# Side-chain changes in a minibinder against a Bacteroidota HD domain-containing protein

Target, an HD domain-containing protein (possibly one domain of it): MQLDDAGNFIIQRLKTELPGHLVYHNADHAKDVYDAAKHIAEAQGIAGEELTLLLTAAYYHDSGFLIKAEGHEEESCRIARETLPYYGYTRDEIAKICGMILATRLPQSPQNLLEEILADADLDNLGRDDFFIISERLFLESLYLGKAATKDEWNGQQINFMENHRYFTKSAINLRQAKKDANLGRIKVQV

Starting minibinder, 64 residues: MKKSNKEIKKAFEARMRYYGKEYDEAVKEYKENGGDISELSDEAIATVDIMKAIIRAYRQLMAQ

In silico complex, binder last:
Amino acid sequence: MQLDDAGNFIIQRLKTELPGHLVYHNADHAKDVYDAAKHIAEAQGIAGEELTLLLTAAYYHDSGFLIKAEGHEEESCRIARETLPYYGYTRDEIAKICGMILATRLPQSPQNLLEEILADADLDNLGRDDFFIISERLFLESLYLGKAATKDEWNGQQINFMENHRYFTKSAINLRQAKKDANLGRIKVQV
Amino acid sequence: MKKSNKEIKKAFEARMRYYGKEYDEAVKEYKENGGDISELSDEAIATVDIMKAIIRAYRQLMAQ
């Protein structure tokens, strides 16, 4: 499995081929999720082949946005099946990567530890100090799609989303739960 | 229900106005630091990055 070459390939496509309004669902987000997945995985004792599968899935998980926003998880799996064989990935390895990619679909329902780690990594930012900066980027995408028009509408949507979200792994809970609760509380004071 | 293109345009223009003063302050800080972006505050960097994102999305909306 040629992780670095596969990652470089997909990150370069995200940097050069995505629509300009995708100011959140882009190469920076894919790298952010990669870093979060690595951190959570190491804290969970994940190494070797399993870590490589997870980090590949992190790079690829939003690649379906190259094609379309709705159903992007299935399109990400399609891109993984088409391109990862050229980087030395087997069909069985790609099937595991696709399982993890599909686990990022909302509402999240991961079925194993690697899927839980990627699901937690995809929403790691909810429990971080940079939450409000990152959330603003997602708000801009929501404005572009006409799903929100005001910050008050967005804040209401974020409160509902965060109240229905949970971290799955002990490591993500330990790292992120307290700050996620604080961030949610700050949104609620603004309304 | 989806907002109209007119409503979406107005929403982006409102976000540009919201950040406009903070963006002007970030540009002033940049000039006072001799044009060295590495000396900008984290807040100024964040404001510049957000305004760039707003402008990029707005330009794509206007090109439709």

The site centered on a helical stretch of the target carrying acidic E136 and hydrophobic F139, L140, L143 and Y144. It was flanked by one loop containing G20, H21 and V23 and another containing G146 and A149. The binder laid two helices across this surface, with its N-terminal segment beside the G146 loop. All structures and binding effects here are computed estimates that would need testing at the bench.

Each variant was made from the best design so far, the incumbent, and compared with it.

## The G20 loop and the central helix

According to the structural model, R56L decreased binding. In the binder's second helix, R56 had rested against target G20 and hydrogen-bonded to its backbone. Leucine kept the contact but has no side-chain donor, so the missing bond may explain the drop.

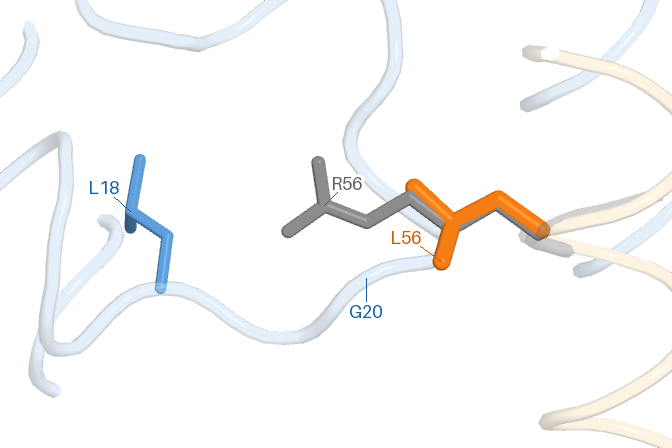
R56L, with the old side chain in gray, the new one in orange, and target L18 and G20 in blue. In every panel, a dashed line is a polar contact in that particular model; the text counts only contacts that most of the models share.

Y19K sent predicted affinity sharply down. Y19, in the binder's first helix, had both leaned on target E136 and hydrogen-bonded to it. Lysine might seem a natural partner for glutamate, but the variant could not be placed reliably, suggesting that charge was no substitute for the ring.

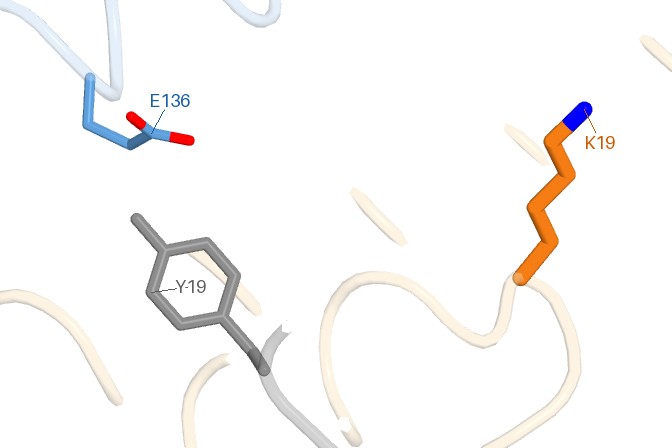
Y19K near target E136, with the variant laid onto the earlier design's pose.

The binder with Y19I was a far weaker predicted hit than the incumbent. It too had no dependable binding mode. Isoleucine is hydrophobic, but it lacks tyrosine's reach and its donor for target E136, and either could have mattered.

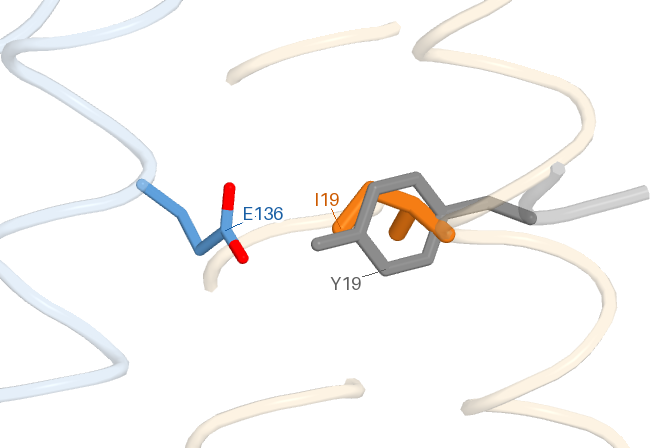
Y19I beside target E136.

For the variant combining F12Q and I50V, modelled affinity fell steeply. Binder F12, in the first helix, had covered target L140, L143 and Y144, while I50, in the second, met target E136. A polar amide seems poorly suited to that hydrophobic patch, but with two changes and no trustworthy placement, the blame could not be assigned.

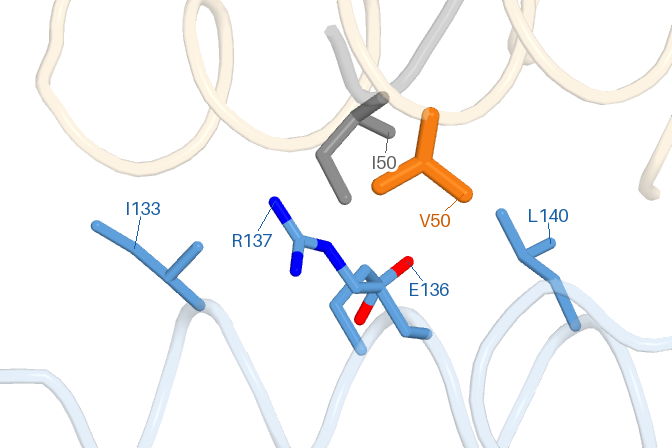
I50V among target I133, E136, R137 and L140.

A11G together with Q60M was predicted to be favorable, and the pair became the incumbent. In the first helix, A11 had sat against target A149, whereas glycine only grazed A149 and L143. In the second, methionine stayed against target G20, H21 and Y144 but gave up glutamine's hydrogen bonds to them and its contact with P19.

Binder I8, F12 and R15 also lost some packing, so the contacts did not explain the gain. Methionine may be cheaper to bury than an amide, but neither change was tested alone.

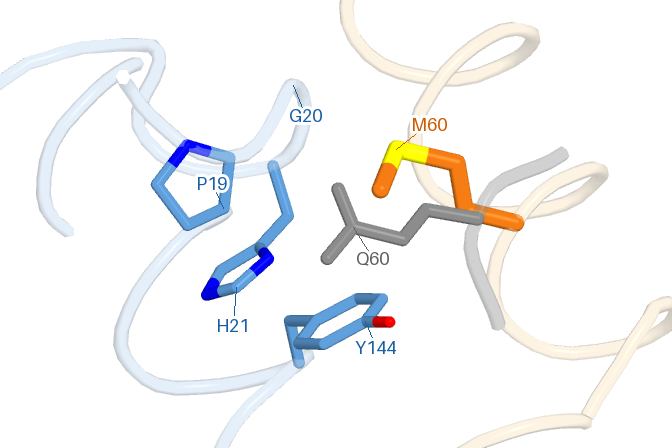
Q60M with target P19, G20, H21 and Y144.

## The N-terminal segment and the first helix

Variant K3L showed a large loss in computed affinity. Binder K3 had made a backbone-to-backbone hydrogen bond with target G146, lain along G146, A148 and A149, and formed a salt bridge with E153. Leucine instead touched target L143 and A149, and the binder shifted, pulling its F12 off L143 and Y144 while forming new contacts elsewhere. The lysine probably helped hold the whole binder in register.

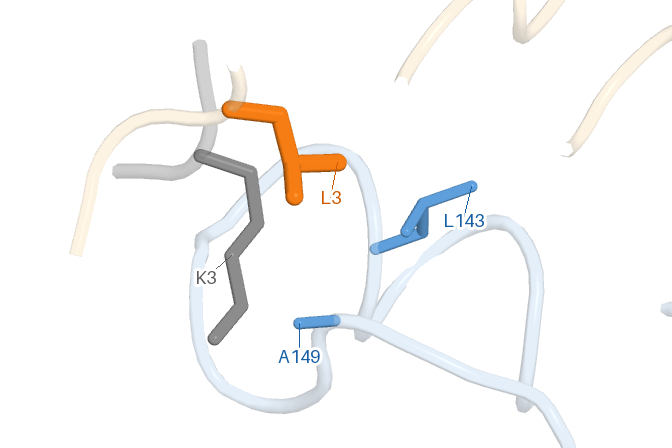
K3L near target L143 and A149, with the old binder laid onto the new pose.

In the model, F12V with R56K greatly decreased binding. In the incumbent, binder F12 had contacted target L143 and Y144, and binder R56 had contacted G20. The variant had no reliable placement. Valine may be too short to fill the ring's space, though the lysine could also have contributed.

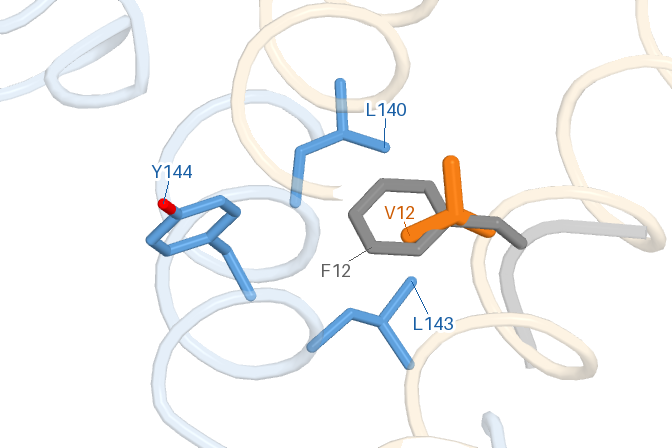
F12V facing target L140, L143 and Y144.

With F12I and D49F, predicted affinity went far down. Binder D49, in the second helix, had only brushed target R137, and the position of the new phenylalanine was unknown because the complex was uncertain. Removing the F12 ring from target L143 and Y144 was again a plausible cause, but again it was not isolated.

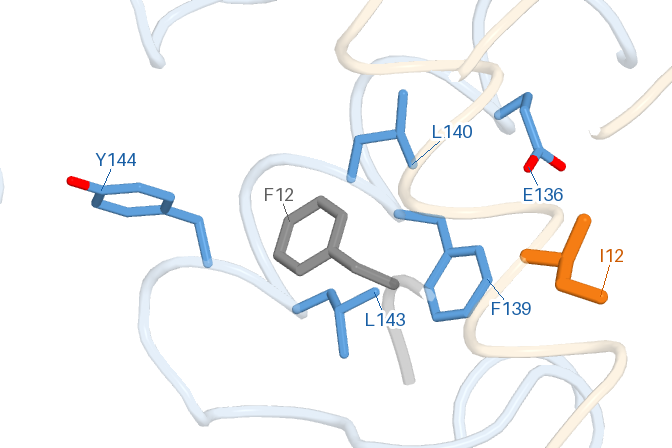
F12I with target E136, F139, L140, L143 and Y144, the variant laid onto the earlier design's pose.

The binder with Y19W was a stronger predicted hit, and the change was carried forward with A11G and Q60M. Tryptophan preserved the packing and hydrogen bond with target E136 and also reached I133. Elsewhere, binder R15, I50 and L61 picked up target L140, I133 and Y144, respectively. Taken with the lysine and isoleucine results, this suggested that position 19 suited a large aromatic side chain bearing a donor.

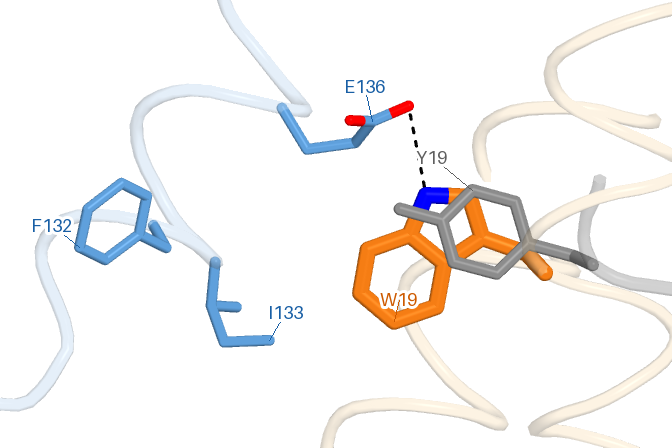
Y19W next to target F132, I133 and E136.

For the I8L variant, expected affinity fell relative to the new incumbent. Either side chain reached target G146 from the first helix, but binder K2 lost its contact with G146 and K3 lost its backbone hydrogen bond there. Moving the branch point apparently was enough to disturb the neighboring segment.

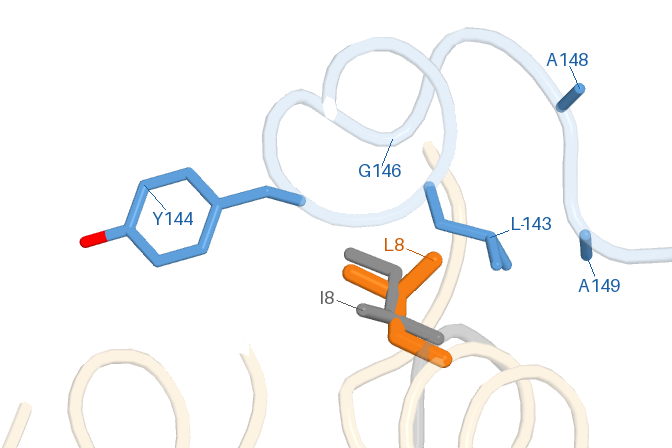
I8L with target L143, Y144, G146, A148 and A149.

F12L plus M60T was computed to be strongly unfavorable. Leucine only skimmed target L140 and L143, where phenylalanine had been seated on L143 and Y144. The shorter threonine retained target G20 and Y144 but lost H21. Although binder I8 gained a contact with Y144, K2 left G146, and K3 lost both its backbone bond and its salt bridge. Both ends of the interface suffered, and the two changes could not be separated.

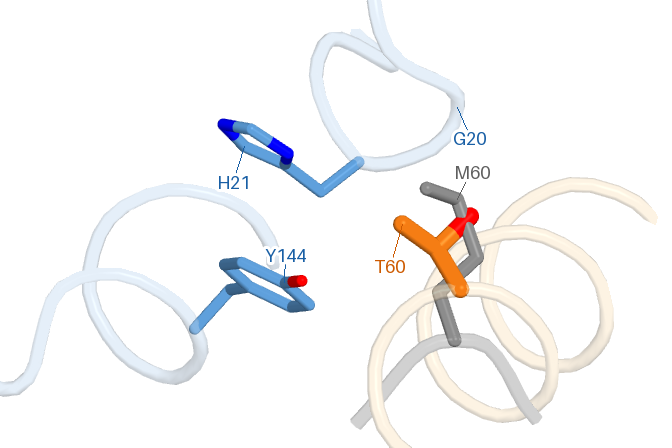
M60T beside target G20, H21 and Y144.

Variant E7K gave a loss in predicted affinity. Binder E7, in the first helix, had hardly met target A149, and lysine made fuller contact with it. However, binder K2 and K3 came away from target G146, breaking the backbone hydrogen bond. As with I8L, the cost seemed to lie in the adjacent segment.

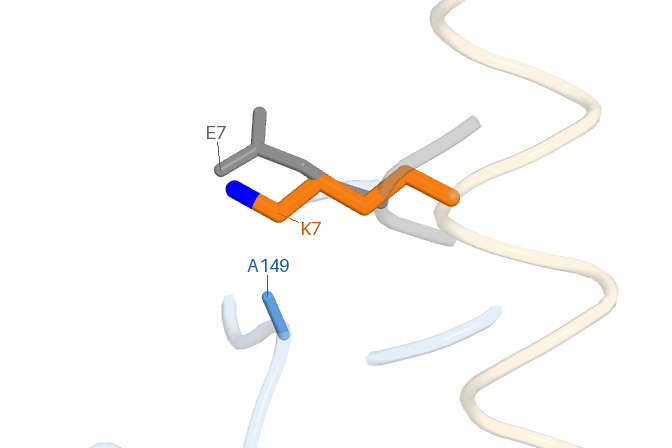
E7K near target A149.

## The face of the second helix

According to the model, I50H decreased binding. Binder I50 had lain against target I133, E136 and R137. Histidine traded I133 for L140 and added a hydrogen bond to R137. That bond presumably did not repay the lost hydrophobic contact or the cost of partly burying a polar ring.

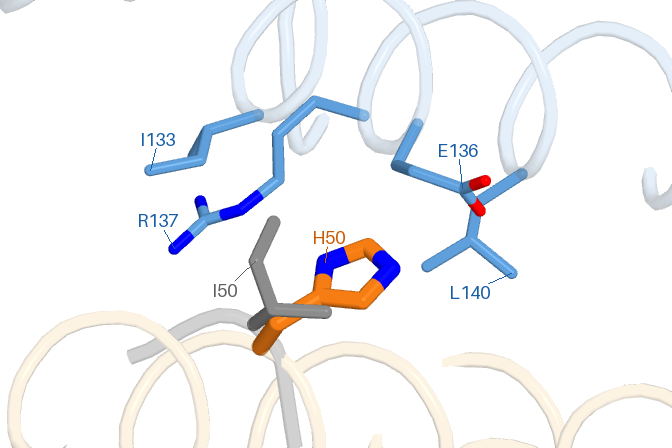
I50H among target I133, E136, R137 and L140.

A57L moved predicted affinity up and joined the incumbent. Alanine had made only marginal contact with target Y144, whereas leucine reached H21, V23, L140 and Y144, spanning the target's loop and central helix. Filling that space with a nonpolar side chain likely outweighed the packing lost between binder R56 and target G20, and between binder L61 and target Y144.

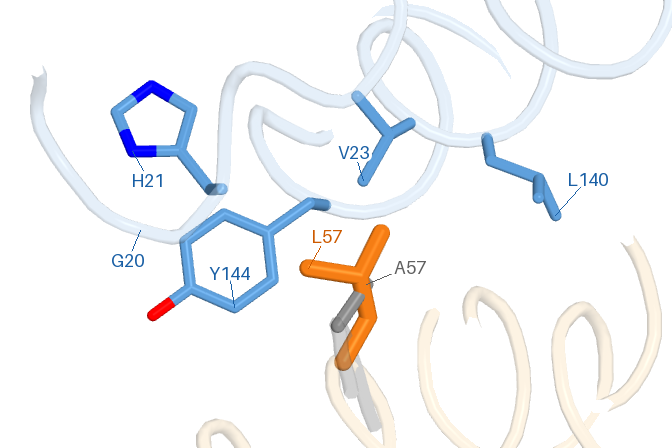
A57L with target G20, H21, V23, L140 and Y144.

The binder with A53I was a comparable hit in the prediction, so alanine stayed. Isoleucine kept alanine's contact with target V23 and added R137 and L140, while target L143 exchanged binder R15 for I8. The contacts did not reveal why the extra packing brought no benefit.

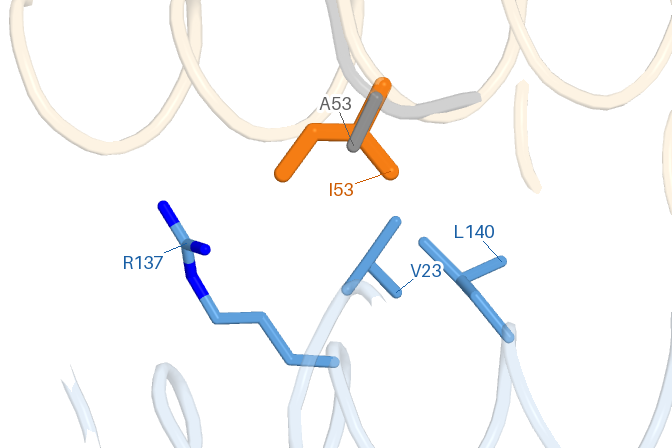
A53I facing target V23, R137 and L140.

For R56L, made this time on the updated incumbent, modelled affinity stayed about level, and arginine was retained. Its hydrogen bond to the target G20 backbone gave way to a glancing leucine contact. The same change had hurt the starting design, so the bond may have mattered less once binder L57 and M60 lay against that loop.

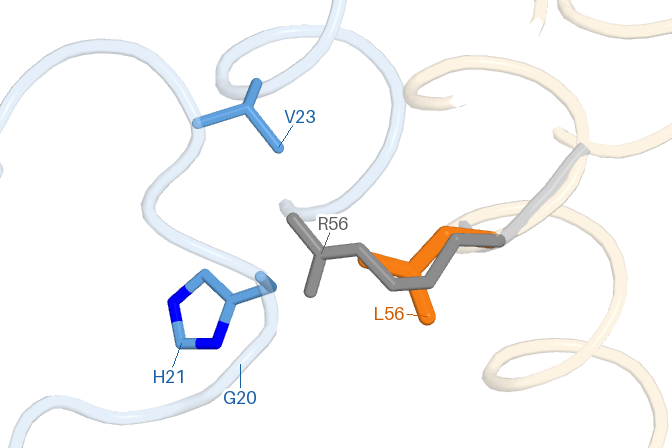
R56L near target G20, H21 and V23.

## The whole interface

The best design carried A11G, Y19W, A57L and Q60M. It was predicted to bind far better than the start, and its interface was modelled with confidence.

Final sequence: MKKSNKEIKKGFEARMRYWGKEYDEAVKEYKENGGDISELSDEAIATVDIMKAIIRLYRMLMAQ

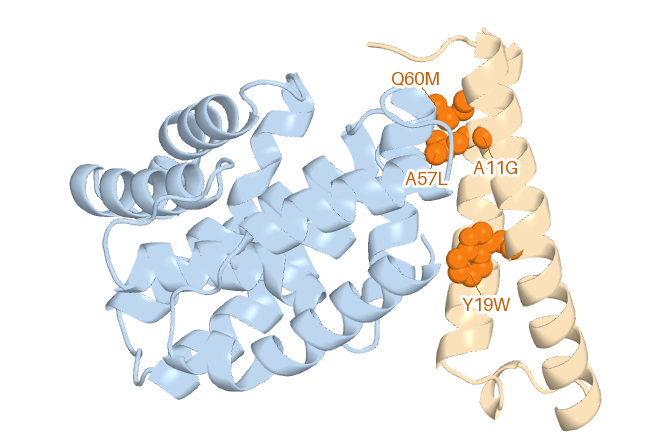
The final complex, with the target in pale blue, the binder in pale orange, and side chains that differ from the start as orange spheres.

At the center of the site, the predictions favored an aromatic donor at binder position 19, with tryptophan the best tried against target I133 and E136. Nearby, binder R15 kept a salt bridge to E136, though it was never varied, and position 50 did better with isoleucine than histidine. Phenylalanine at binder position 12 looked worth keeping over target L140, L143 and Y144: every variant replacing it fared far worse, although each carried a second change.

At the flanks, the predictions favored leucine at binder position 57, bridging target H21 and V23 to the central helix, and methionine at 60, supported only in combination with glycine at 11. They also favored lysine at binder position 3, paired with target E153 and backbone-bonded to G146.

The changes to avoid, on these predictions, were those that removed the first helix's interface rings or loosened the N-terminal segment from target G146, even ones as mild as I8L. Additional contacts alone, as at binder positions 7 and 53, did not ensure better predicted binding.